# Designing an antibody Fv against a UTRA domain-containing protein

The target, a UTRA domain-containing protein from Streptomycetaceae: MSINVTLAKESFTCGVPTEHESKTLKIGSAVPVIRYTRRHVAEDGRIVEVAFPIVRRGDTTVVEFDIPLD

The starting Fv, numbered sequentially along each chain: VH: DVKLVESGGGLVKPGGSLKLSCAASGFTISDYHMSWVRQTPEKRLEWVAIIFYFGDDTYYSDSVKGRFTISRDNAKNTLYLQMSSLKSEDTAMYYCTRLKSLLDNPAAMDYWGQGTSVTVSS VL: DIQMTQSPASLSASVGETVTITCRASGNIRNGVAWYQQKQGKSPQLLVYNAYSLEDGVPSRFSGSGSGTQYSLKINSLQPEDFGSYYCQHTYSVLLTFGGGTKLEIK

Backbone model:
């Protein structure tokens, strides 16, 4: 049966870094992180694809979107 | 030294249940995405399940979804796989794996345990 | 799901030869490929990640190449200890899949 993806769900969560995140990103414990996830959802509501999360330091990360206007 | 030691495998009848354990040492399990991979008698590798290091998000292959549950106990530094409604096609060597932490994308499995054998037979 | 098609299924070569194992993904995996070696009776071990990066301790005679949907593992100057099975795996998304494997036998 063919599965039609109708929705991409993207989430950005800000939080305190874990010790491992602080070490790997070379940031202090007071510098927040942004955790980004993406999932693809089929017509029937099933999640059919999940991207591995991306973690960035939150004090220098910029997120931009282009939204076409009418 | 990073070590992963699986246990809990055995012989079980179809419809039965087993709980596999993976004792981790040399690293903190809550710092890494962790996974189960199985190797069939035909030597094919099949990914089974993954648990993210944050948020306890879990994902499963279609072949085990609804029957298997991945979990962990961070205080014991141990990963688990609860298997239920076992079928003959679940017969395999089950490996605990750690995903390489690049924090961004994509991760390979940099450590594998020795495996624990599961046989589902009448 | 992304399928990984690995070829050849088996390969015989002599010590000192160069061999290439290929994987094709059913969709673009943007270099999200890993290669594993499994020696008889042992668990798999990581050789290459992100298509080109050698895991620490892996000899430089191993190298990865490719892009898009087609990737290869090359072993230069084959040694007796390279005997065993090789698997590719996409690591691009969470629903992971492995190639069918290549058994490398030394003539």
């Amino acid at each position: 049966m063919s599965i039609n993806v109708t929705l991409a769900k993207e989430s950005f969560t800000c939080g305190v870094p874990t010790e491992h995140e602080s070490k790997t990103l070379k940031i202090g414990s007071a510098v927040p992180v942004i955790r980004y996830t993406r999932r693809h959802v089929a017509e029937d509501g099933r999640i059919v694809e999940v991207a591995f999360p991306i973690v960035r330091r939150g004090d220098t990360t910029v997120v931009e979107f282009d939204i076409p206007l009418d | 030294d990073v070590k992963l030691v699986e246990s809990g495998g055995g012989l079980v009848k179809p419809g039965g249940s087993l709980k596999l354990s993976c004792a981790a040492s040399g690293f903190t399990i809550s710092d890494y995405h962790m996974s189960w991979v199985r190797q069939t008698p035909e030597k094919r590798l099949e990914w089974v399940a993954i648990i993210f290091y944050f948020g306890d998000d879990t994902y499963y292959s279609d072949s085990v979804k609804g029957r298997f549950t991945i979990s962990r106990d961070n205080a014991k530094n141990t990963l688990y796989l609860q298997m239920s409604s076992l079928k003959s096609e679940d017969t395999a060597m089950y490996y605990c794996t750690r995903l390489k932490s690049l924090l961004d994308n994509p991760a390979a499995m940099d450590y594998w345990g020795q495996g624990t054998s599961v046989t589902v037979s009448s | 799901d992304i399928q990984m098609t690995q070829s050849p299924a088996s390969l015989s070569a002599s010590v000192g030869e160069t061999v290439t194992i290929t994987c094709r993904a059913s969709g673009n995996i943007r270099n999200g490929v890993a290669w594993y070696q499994q020696k008889q009776g042992k668990s798999p071990q990581l050789l290459v990640y992100n298509a080109y990066s050698l895991e620490d301790g892996v000899p430089s005679r191993f190298s990865g190449s490719g892009s898009g949907t087609q990737y290869s593992l090359k072993i230069n100057s084959l040694q007796p200890e390279d005997f065993g099975s090789y698997y590719c795996q996409h690591t691009y998304s969470v629903l992971l899949t492995f190639g069918g494997g290549t058994k490398l036998e030394i003539k």

Every structure and outcome here was computed, and none was measured.

## The CDR loops

The first variant combined VH Lys100→Glu with VL Thr91→Gly and Ser93→Thr. Lys100 had no stable partner, Thr91 grazed target Phe52, and Ser93 brushed target Glu49, Val50 and Phe52. Predicted binding was improved, and this became the parent sequence. Glu100 and VH Tyr32 now hydrogen-bonded to target His20, while Thr93 rested against target Glu49. Either site may have helped.

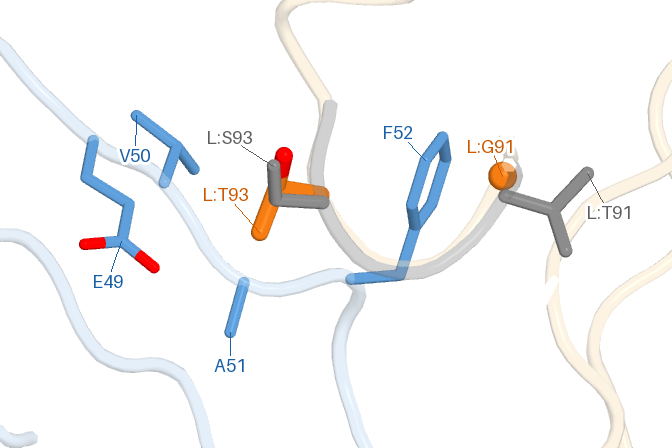
VL Ser93→Thr and Thr91→Gly beside target Glu49, Val50 and Phe52, with old side chains gray, new ones orange and the target blue. In every panel, a dashed line is a polar contact in that particular model; a bond that most other predictions lack is treated as absent in the text.

Next came VH Phe52→Trp and Asp57→Glu with VL Leu95→Arg. VH Phe52 lay against target Phe52 and Pro53, Asp57 had no partner, and Leu95 skimmed target Val48. The result was a predicted gain, and all three were carried forward. Trp52 covered target Thr37, Val50 and Pro53, and Glu57 formed a salt bridge with target Arg39, while Arg95 made no lasting contact. The broader ring and longer acid probably extended the binder's reach.

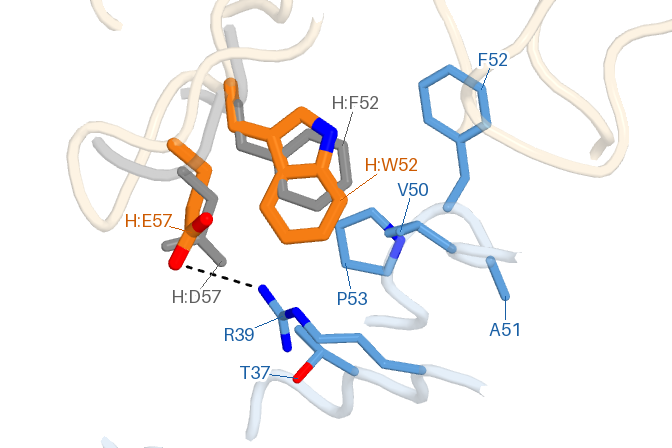
VH Phe52→Trp and Asp57→Glu near target Thr37, Arg39, Val50 and Pro53.

## CDR-H1 and the acidic side chains

VH Tyr32→Asp, Glu100→Asp and Asp104→Asn altered two partners of target His20 and, at 104, a salt bridge to target Arg56. Predicted binding was sharply reduced. Asp32 kept a hydrogen bond, but Asp100 hardly reached the histidine and Asn104 lost the bridge, suggesting that both length and charge mattered.

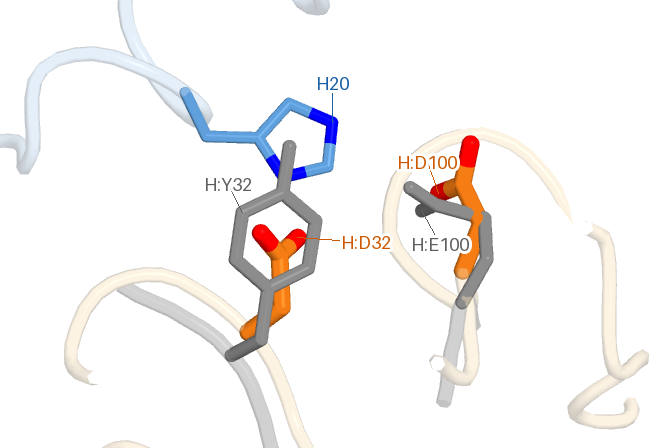
VH Tyr32→Asp and Glu100→Asp at target His20.

Another variant carried VH Asp31→Pro and Tyr59→Glu with VL Val94→Met. Asp31 bonded to the backbone of target His20, Tyr59 to target Arg39, and Val94 to the backbone of target Val50. A large predicted loss followed. The Fv adopted a different pose, with Pro31 against target Val16, Pro17 and Thr18, perhaps because several anchors were disturbed at once.

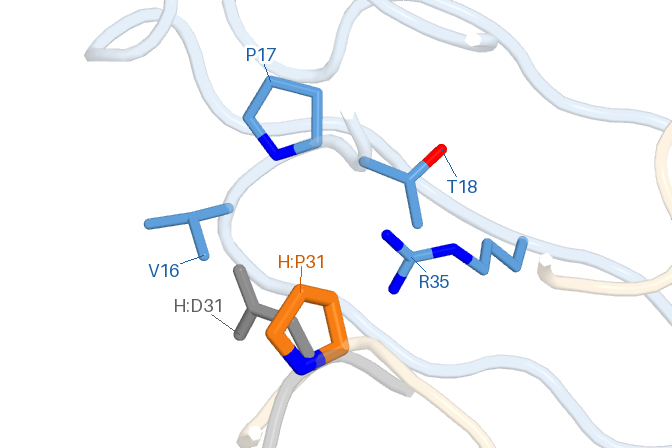
VH Asp31→Pro near target Val16, Pro17 and Thr18, with the old binder overlaid on the new pose.

VH Asp31→Leu removed an acid that bonded to target His20 but sat near the like charge of target Glu19. With it came VH Ile50→Val and Asp104→Thr, at contacts with target Phe52 and Arg56. The set was expected to reduce affinity. Leu31 lay against target Thr18 and His20 without the hydrogen bond, and the other two lost their partners, which apparently outweighed any relief of repulsion.

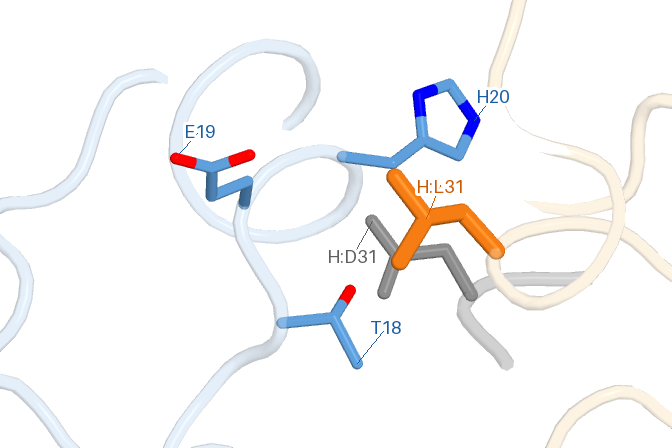
VH Asp31→Leu beside target Thr18, Glu19 and His20.

## Around target Phe52 and Pro53

VH His33→Trp, Trp52→Arg and Asp104→Tyr were tried together. His33 touched target Phe52 and Pro53, Trp52 spanned target Thr37, Val50 and Pro53, and Asp104 paired with target Arg56. They were predicted to be very harmful. Trp33 kept both neighbours, but Arg52 and Tyr104 found none. Arginine was probably a poor match for this largely nonpolar patch.

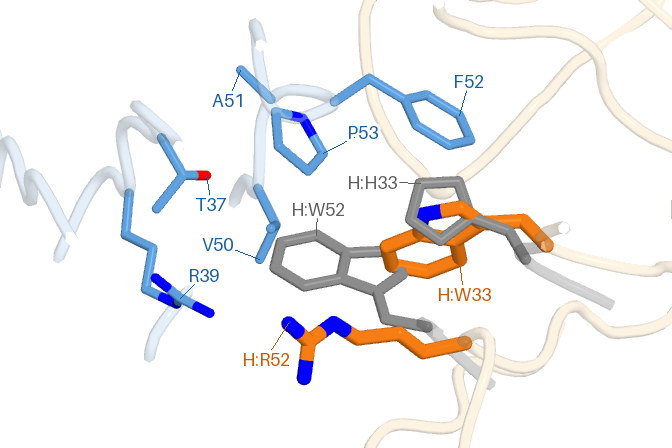
VH Trp52→Arg and His33→Trp near target Thr37, Val50, Phe52 and Pro53.

VH His33→Phe, again over target Phe52 and Pro53, came with VH Gly55→Asn and Leu103→Glu and VL Arg30→Gly. Of those three, only Leu103 had a partner, target Thr24. This combination was expected to enhance affinity and became the parent sequence. The substituted positions kept the same contacts, and VH Ser101 gained one with target Phe52. A nonpolar ring at 33 may have suited the site, but the contacts left the gain largely unexplained.

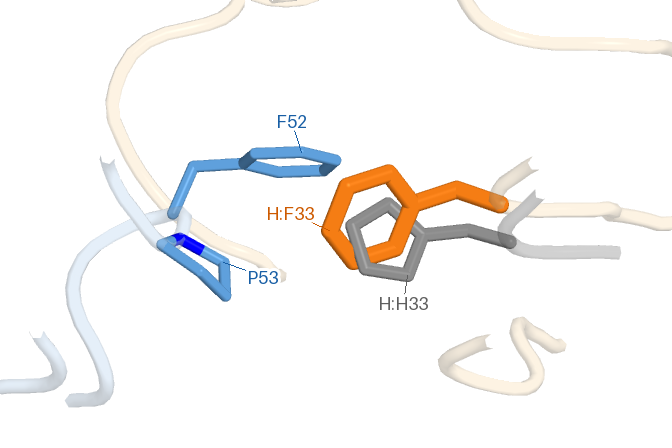
VH His33→Phe against target Phe52 and Pro53.

The next variant joined VH Asp31→Asn, Trp52→Tyr and Ala107→Val with VL Thr93→Ile. The old residues' partners included target His20, Val50, Phe52 and Glu49, respectively. Predicted binding was reduced. Val107 and Ile93 held their contacts, but Asn31 lost the hydrogen bond and Tyr52 retained only target Pro53, so thinner coverage was a likely cause.

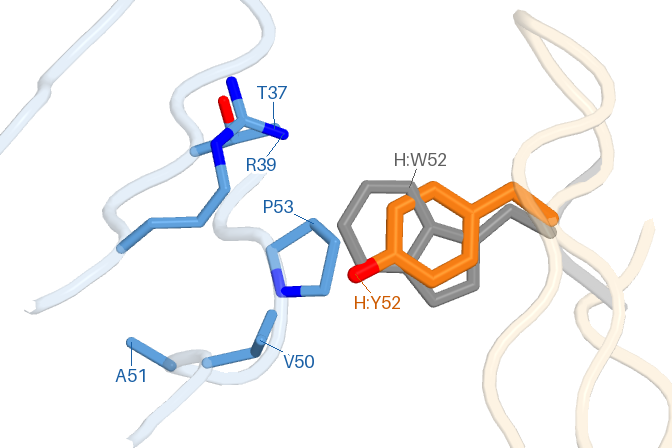
VH Trp52→Tyr near target Thr37, Val50 and Pro53.

VH Phe33→His and Trp52→Phe restored two starting residues beside target Pro53. They came with VH Asp104→Ser, at the bridge to target Arg56, and Asn105→Gly, at a position without a partner. Here the predicted loss was large. Both rings still met target Phe52 and Pro53, but position 52 no longer reached target Thr37 and the bridge was gone. Either loss could have contributed.

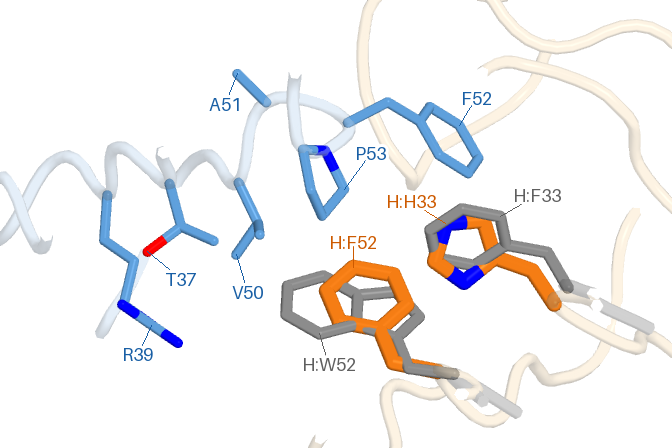
VH Trp52→Phe and Phe33→His near target Thr37, Phe52 and Pro53.

VH Phe33→Pro and Glu100→Met were paired with VL Thr93→Arg, changing contacts with target Phe52 and Pro53, His20, and Glu49, respectively. Expected affinity fell steeply. The pose shifted, Pro33 lost contact, and Met100 and Arg93 only brushed the target. Removing the ring and the hydrogen bond probably unsettled the fit, and arginine formed no bridge to target Glu49 in return.

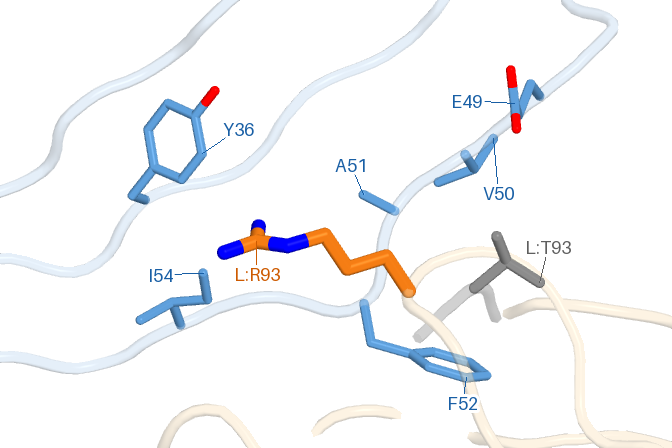
VL Thr93→Arg beside target Glu49, Val50, Ala51 and Phe52.

## VH position 54 and the target strands

VH Tyr32→Asp and Phe54→Trp accompanied VL Val94→Gln. Tyr32 engaged target His20, Phe54 lay against target Arg35 and Pro53, and Val94 met target Val50 and Phe52. Predicted binding was greatly reduced. All three replacements kept those contacts, so the cause was unclear, although VH Asp31 lost its bond to target His20 and VH Leu102 lost contact with that histidine.

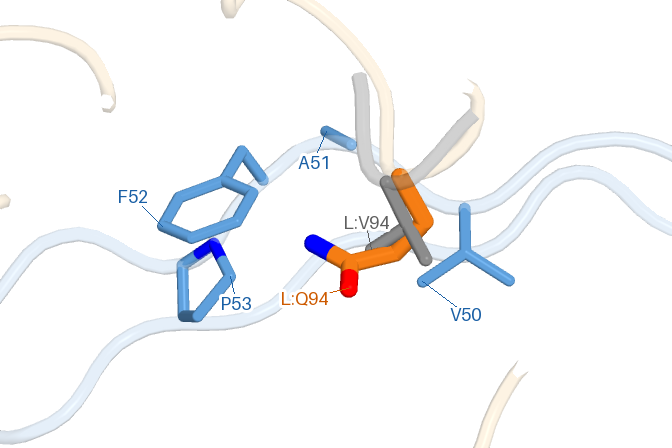
VL Val94→Gln beside target Val50, Ala51, Phe52 and Pro53.

VH Trp52→Met and Phe54→Gln with VL Val94→Lys put flexible side chains where the parent sequence covered target Thr37, Arg35 and Val50. This was predicted to be strongly harmful. Lys94 added a bond to the backbone of target Ala51 and Gln54 kept its neighbours, but Met52 touched only target Pro53, and VH Tyr59 released target Arg39. Flexible chains seemed poor stand-ins for the rings.

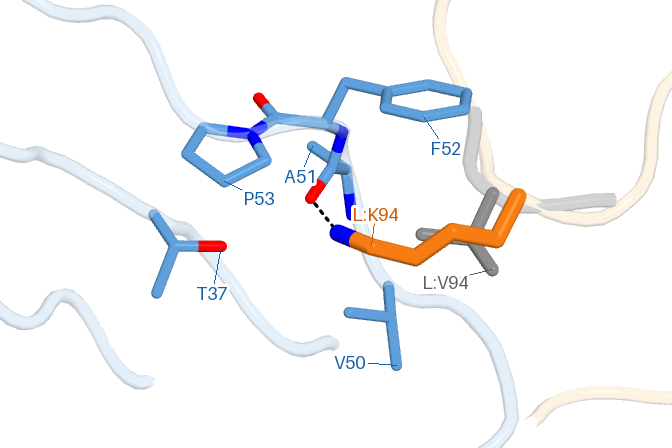
VL Val94→Lys near target Val50, Ala51 and Phe52.

Then came VH Phe33→Leu, Phe54→Glu, Glu100→Ile and Leu102→Phe. Both phenylalanines touched target Pro53, Glu100 bonded to target His20, and Leu102 nestled among target His20, Glu21, Thr24 and Val55. The variant showed a large predicted loss. In a shifted pose, Glu54 had no partner, Ile100 offered no hydrogen bond, and Phe102 reached only target His20 and Thr24, possibly because its ring fitted less well.

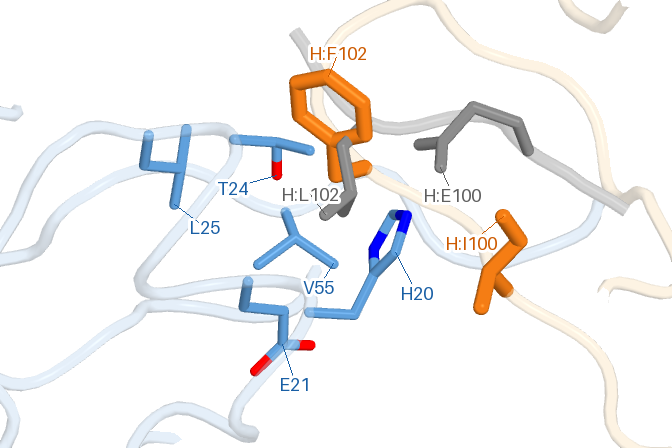
VH Leu102→Phe and Glu100→Ile near target His20, Glu21, Thr24 and Val55.

## The target helix and the nearby loop

VH Tyr53→Pro, Leu99→Tyr, Glu103→Arg and Asp104→Gly replaced a hydrogen-bond partner of target Glu21 and residues contacting target Phe52, Thr24 and Arg56. They were expected to reduce affinity substantially. Tyr99 stayed against target Phe52, but Pro53 and Gly104 of VH lost contact and Arg103 nearly did. Losing two polar anchors was a plausible cause.

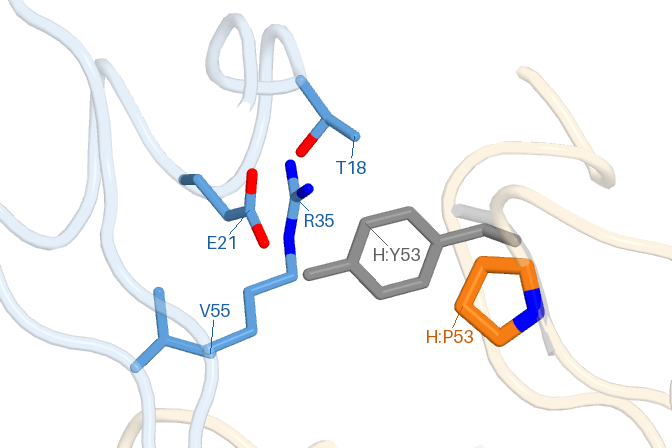
VH Tyr53→Pro near target Thr18 and Glu21.

VH Phe33→Leu and Glu103→Pro came with VL Gly91→Glu and Leu96→Asn. Phe33 covered target Phe52 and Pro53, Glu103 touched target Thr24, and both VL residues grazed target Phe52. Predicted binding declined. The two VH positions kept their contacts, but VL Tyr92 lost its backbone bond to target Phe52. New polar groups beside that ring may have disturbed CDR-L3.

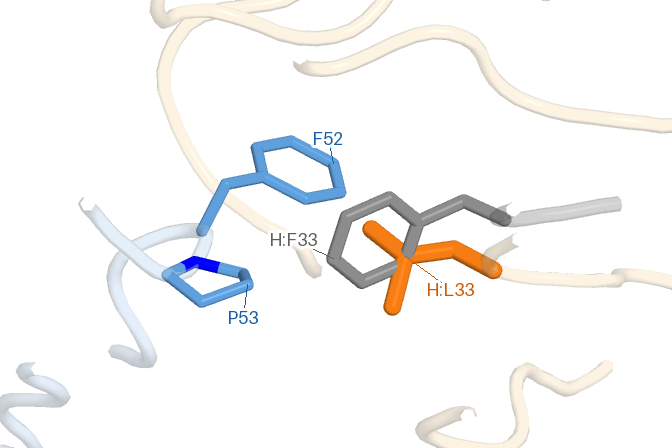
VH Phe33→Leu against target Phe52 and Pro53.

VH Phe33→Tyr and Leu102→Phe were combined with VL Val94→Leu. Phe33 and Val94 shared target Phe52, while Leu102 contacted target His20, Glu21, Thr24 and Val55. The predicted harm was considerable. Tyr33 and Leu94 preserved their contacts, but Phe102 kept only target Thr24, again hinting that leucine fitted this spot better.

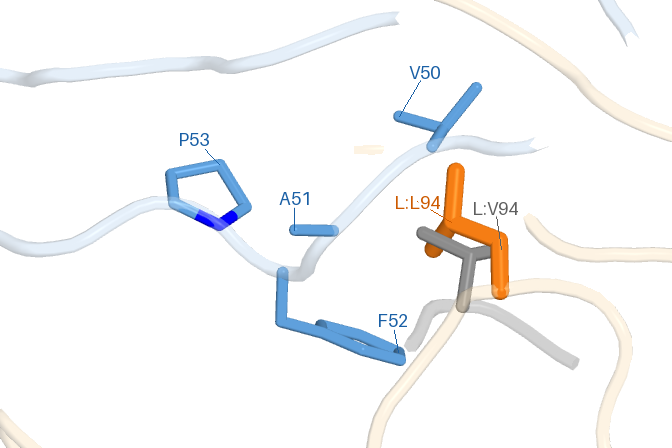
VL Val94→Leu beside target Val50 and Phe52.

VH Phe33→His and Glu100→Val with VL Thr93→Ser changed residues touching target Phe52 and Pro53, His20, and Glu49, respectively. Predicted binding dropped markedly. His33 kept its neighbours, Ser93 only skimmed the surface, and Val100 could not hydrogen-bond to the histidine, a likely part of the cost.

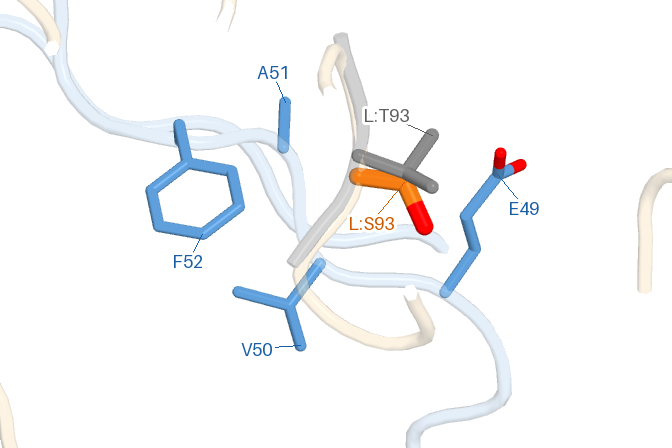
VL Thr93→Ser beside target Glu49, Val50 and Phe52.

VH Tyr32→Lys and Phe54→Met with VL Thr93→Val altered partners of target His20, Arg35 and Pro53, and Glu49, respectively. The outcome was a large predicted loss. Each new residue kept its predecessor's contacts, yet VH Asp31 came away from target Thr18 and His20. The ring of Tyr32 may have helped hold that loop in place.

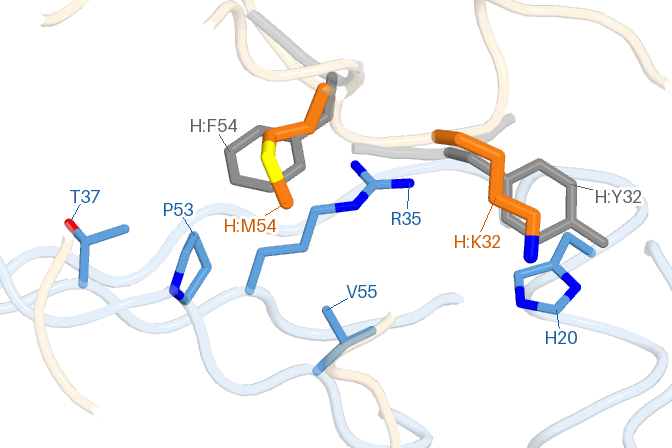
VH Phe54→Met and Tyr32→Lys near target His20, Arg35 and Pro53.

## What the predictions favor

The best design was the variant that introduced VH Phe33, with a confidently modelled interface and predicted binding far better than at the start. It carried VH His33→Phe, Phe52→Trp, Gly55→Asn, Asp57→Glu, Lys100→Glu and Leu103→Glu, plus VL Arg30→Gly, Thr91→Gly, Ser93→Thr and Leu95→Arg.

Its sequence: VH: DVKLVESGGGLVKPGGSLKLSCAASGFTISDYFMSWVRQTPEKRLEWVAIIWYFNDETYYSDSVKGRFTISRDNAKNTLYLQMSSLKSEDTAMYYCTRLESLEDNPAAMDYWGQGTSVTVSS VL: DIQMTQSPASLSASVGETVTITCRASGNIGNGVAWYQQKQGKSPQLLVYNAYSLEDGVPSRFSGSGSGTQYSLKINSLQPEDFGSYYCQHGYTVRLTFGGGTKLEIK

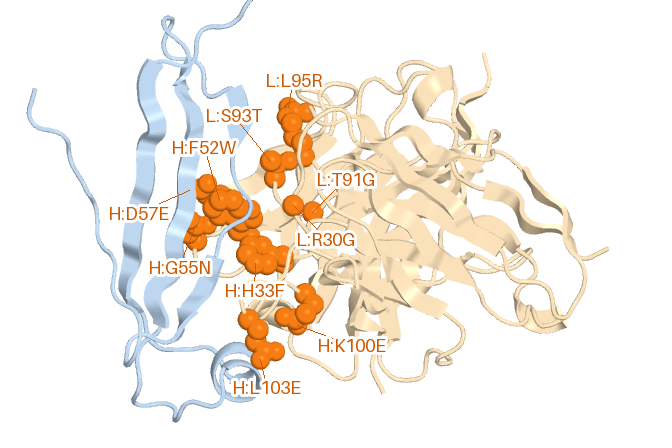
The final complex, with the target pale blue, the binder pale orange and side chains that differ from the start as orange spheres.

Because substitutions always came in groups, each single preference remained an inference. The predictions favored covering target Val50, Phe52 and Pro53 with aromatic VH Phe33, Trp52 and Phe54, supported by aliphatic VH Ile50 and Leu99. Alongside, VL Tyr92 and Val94 supplied backbone hydrogen bonds, and VL Thr93 met target Glu49.

At the target helix, they favored VH Asp31, Tyr32 and Glu100 as hydrogen-bond partners for His20, VH Tyr53 for Glu21, and a snug leucine at VH 102. Target Arg39 and Arg56 were matched by the acids VH Glu57 and Asp104.

The changes to avoid, on these predictions, were neutralizing VH 104, shortening VH 100 or making it nonpolar, replacing VH Trp52 with smaller or charged side chains, putting phenylalanine at VH 102, and placing proline at VH 31, 33 or 53.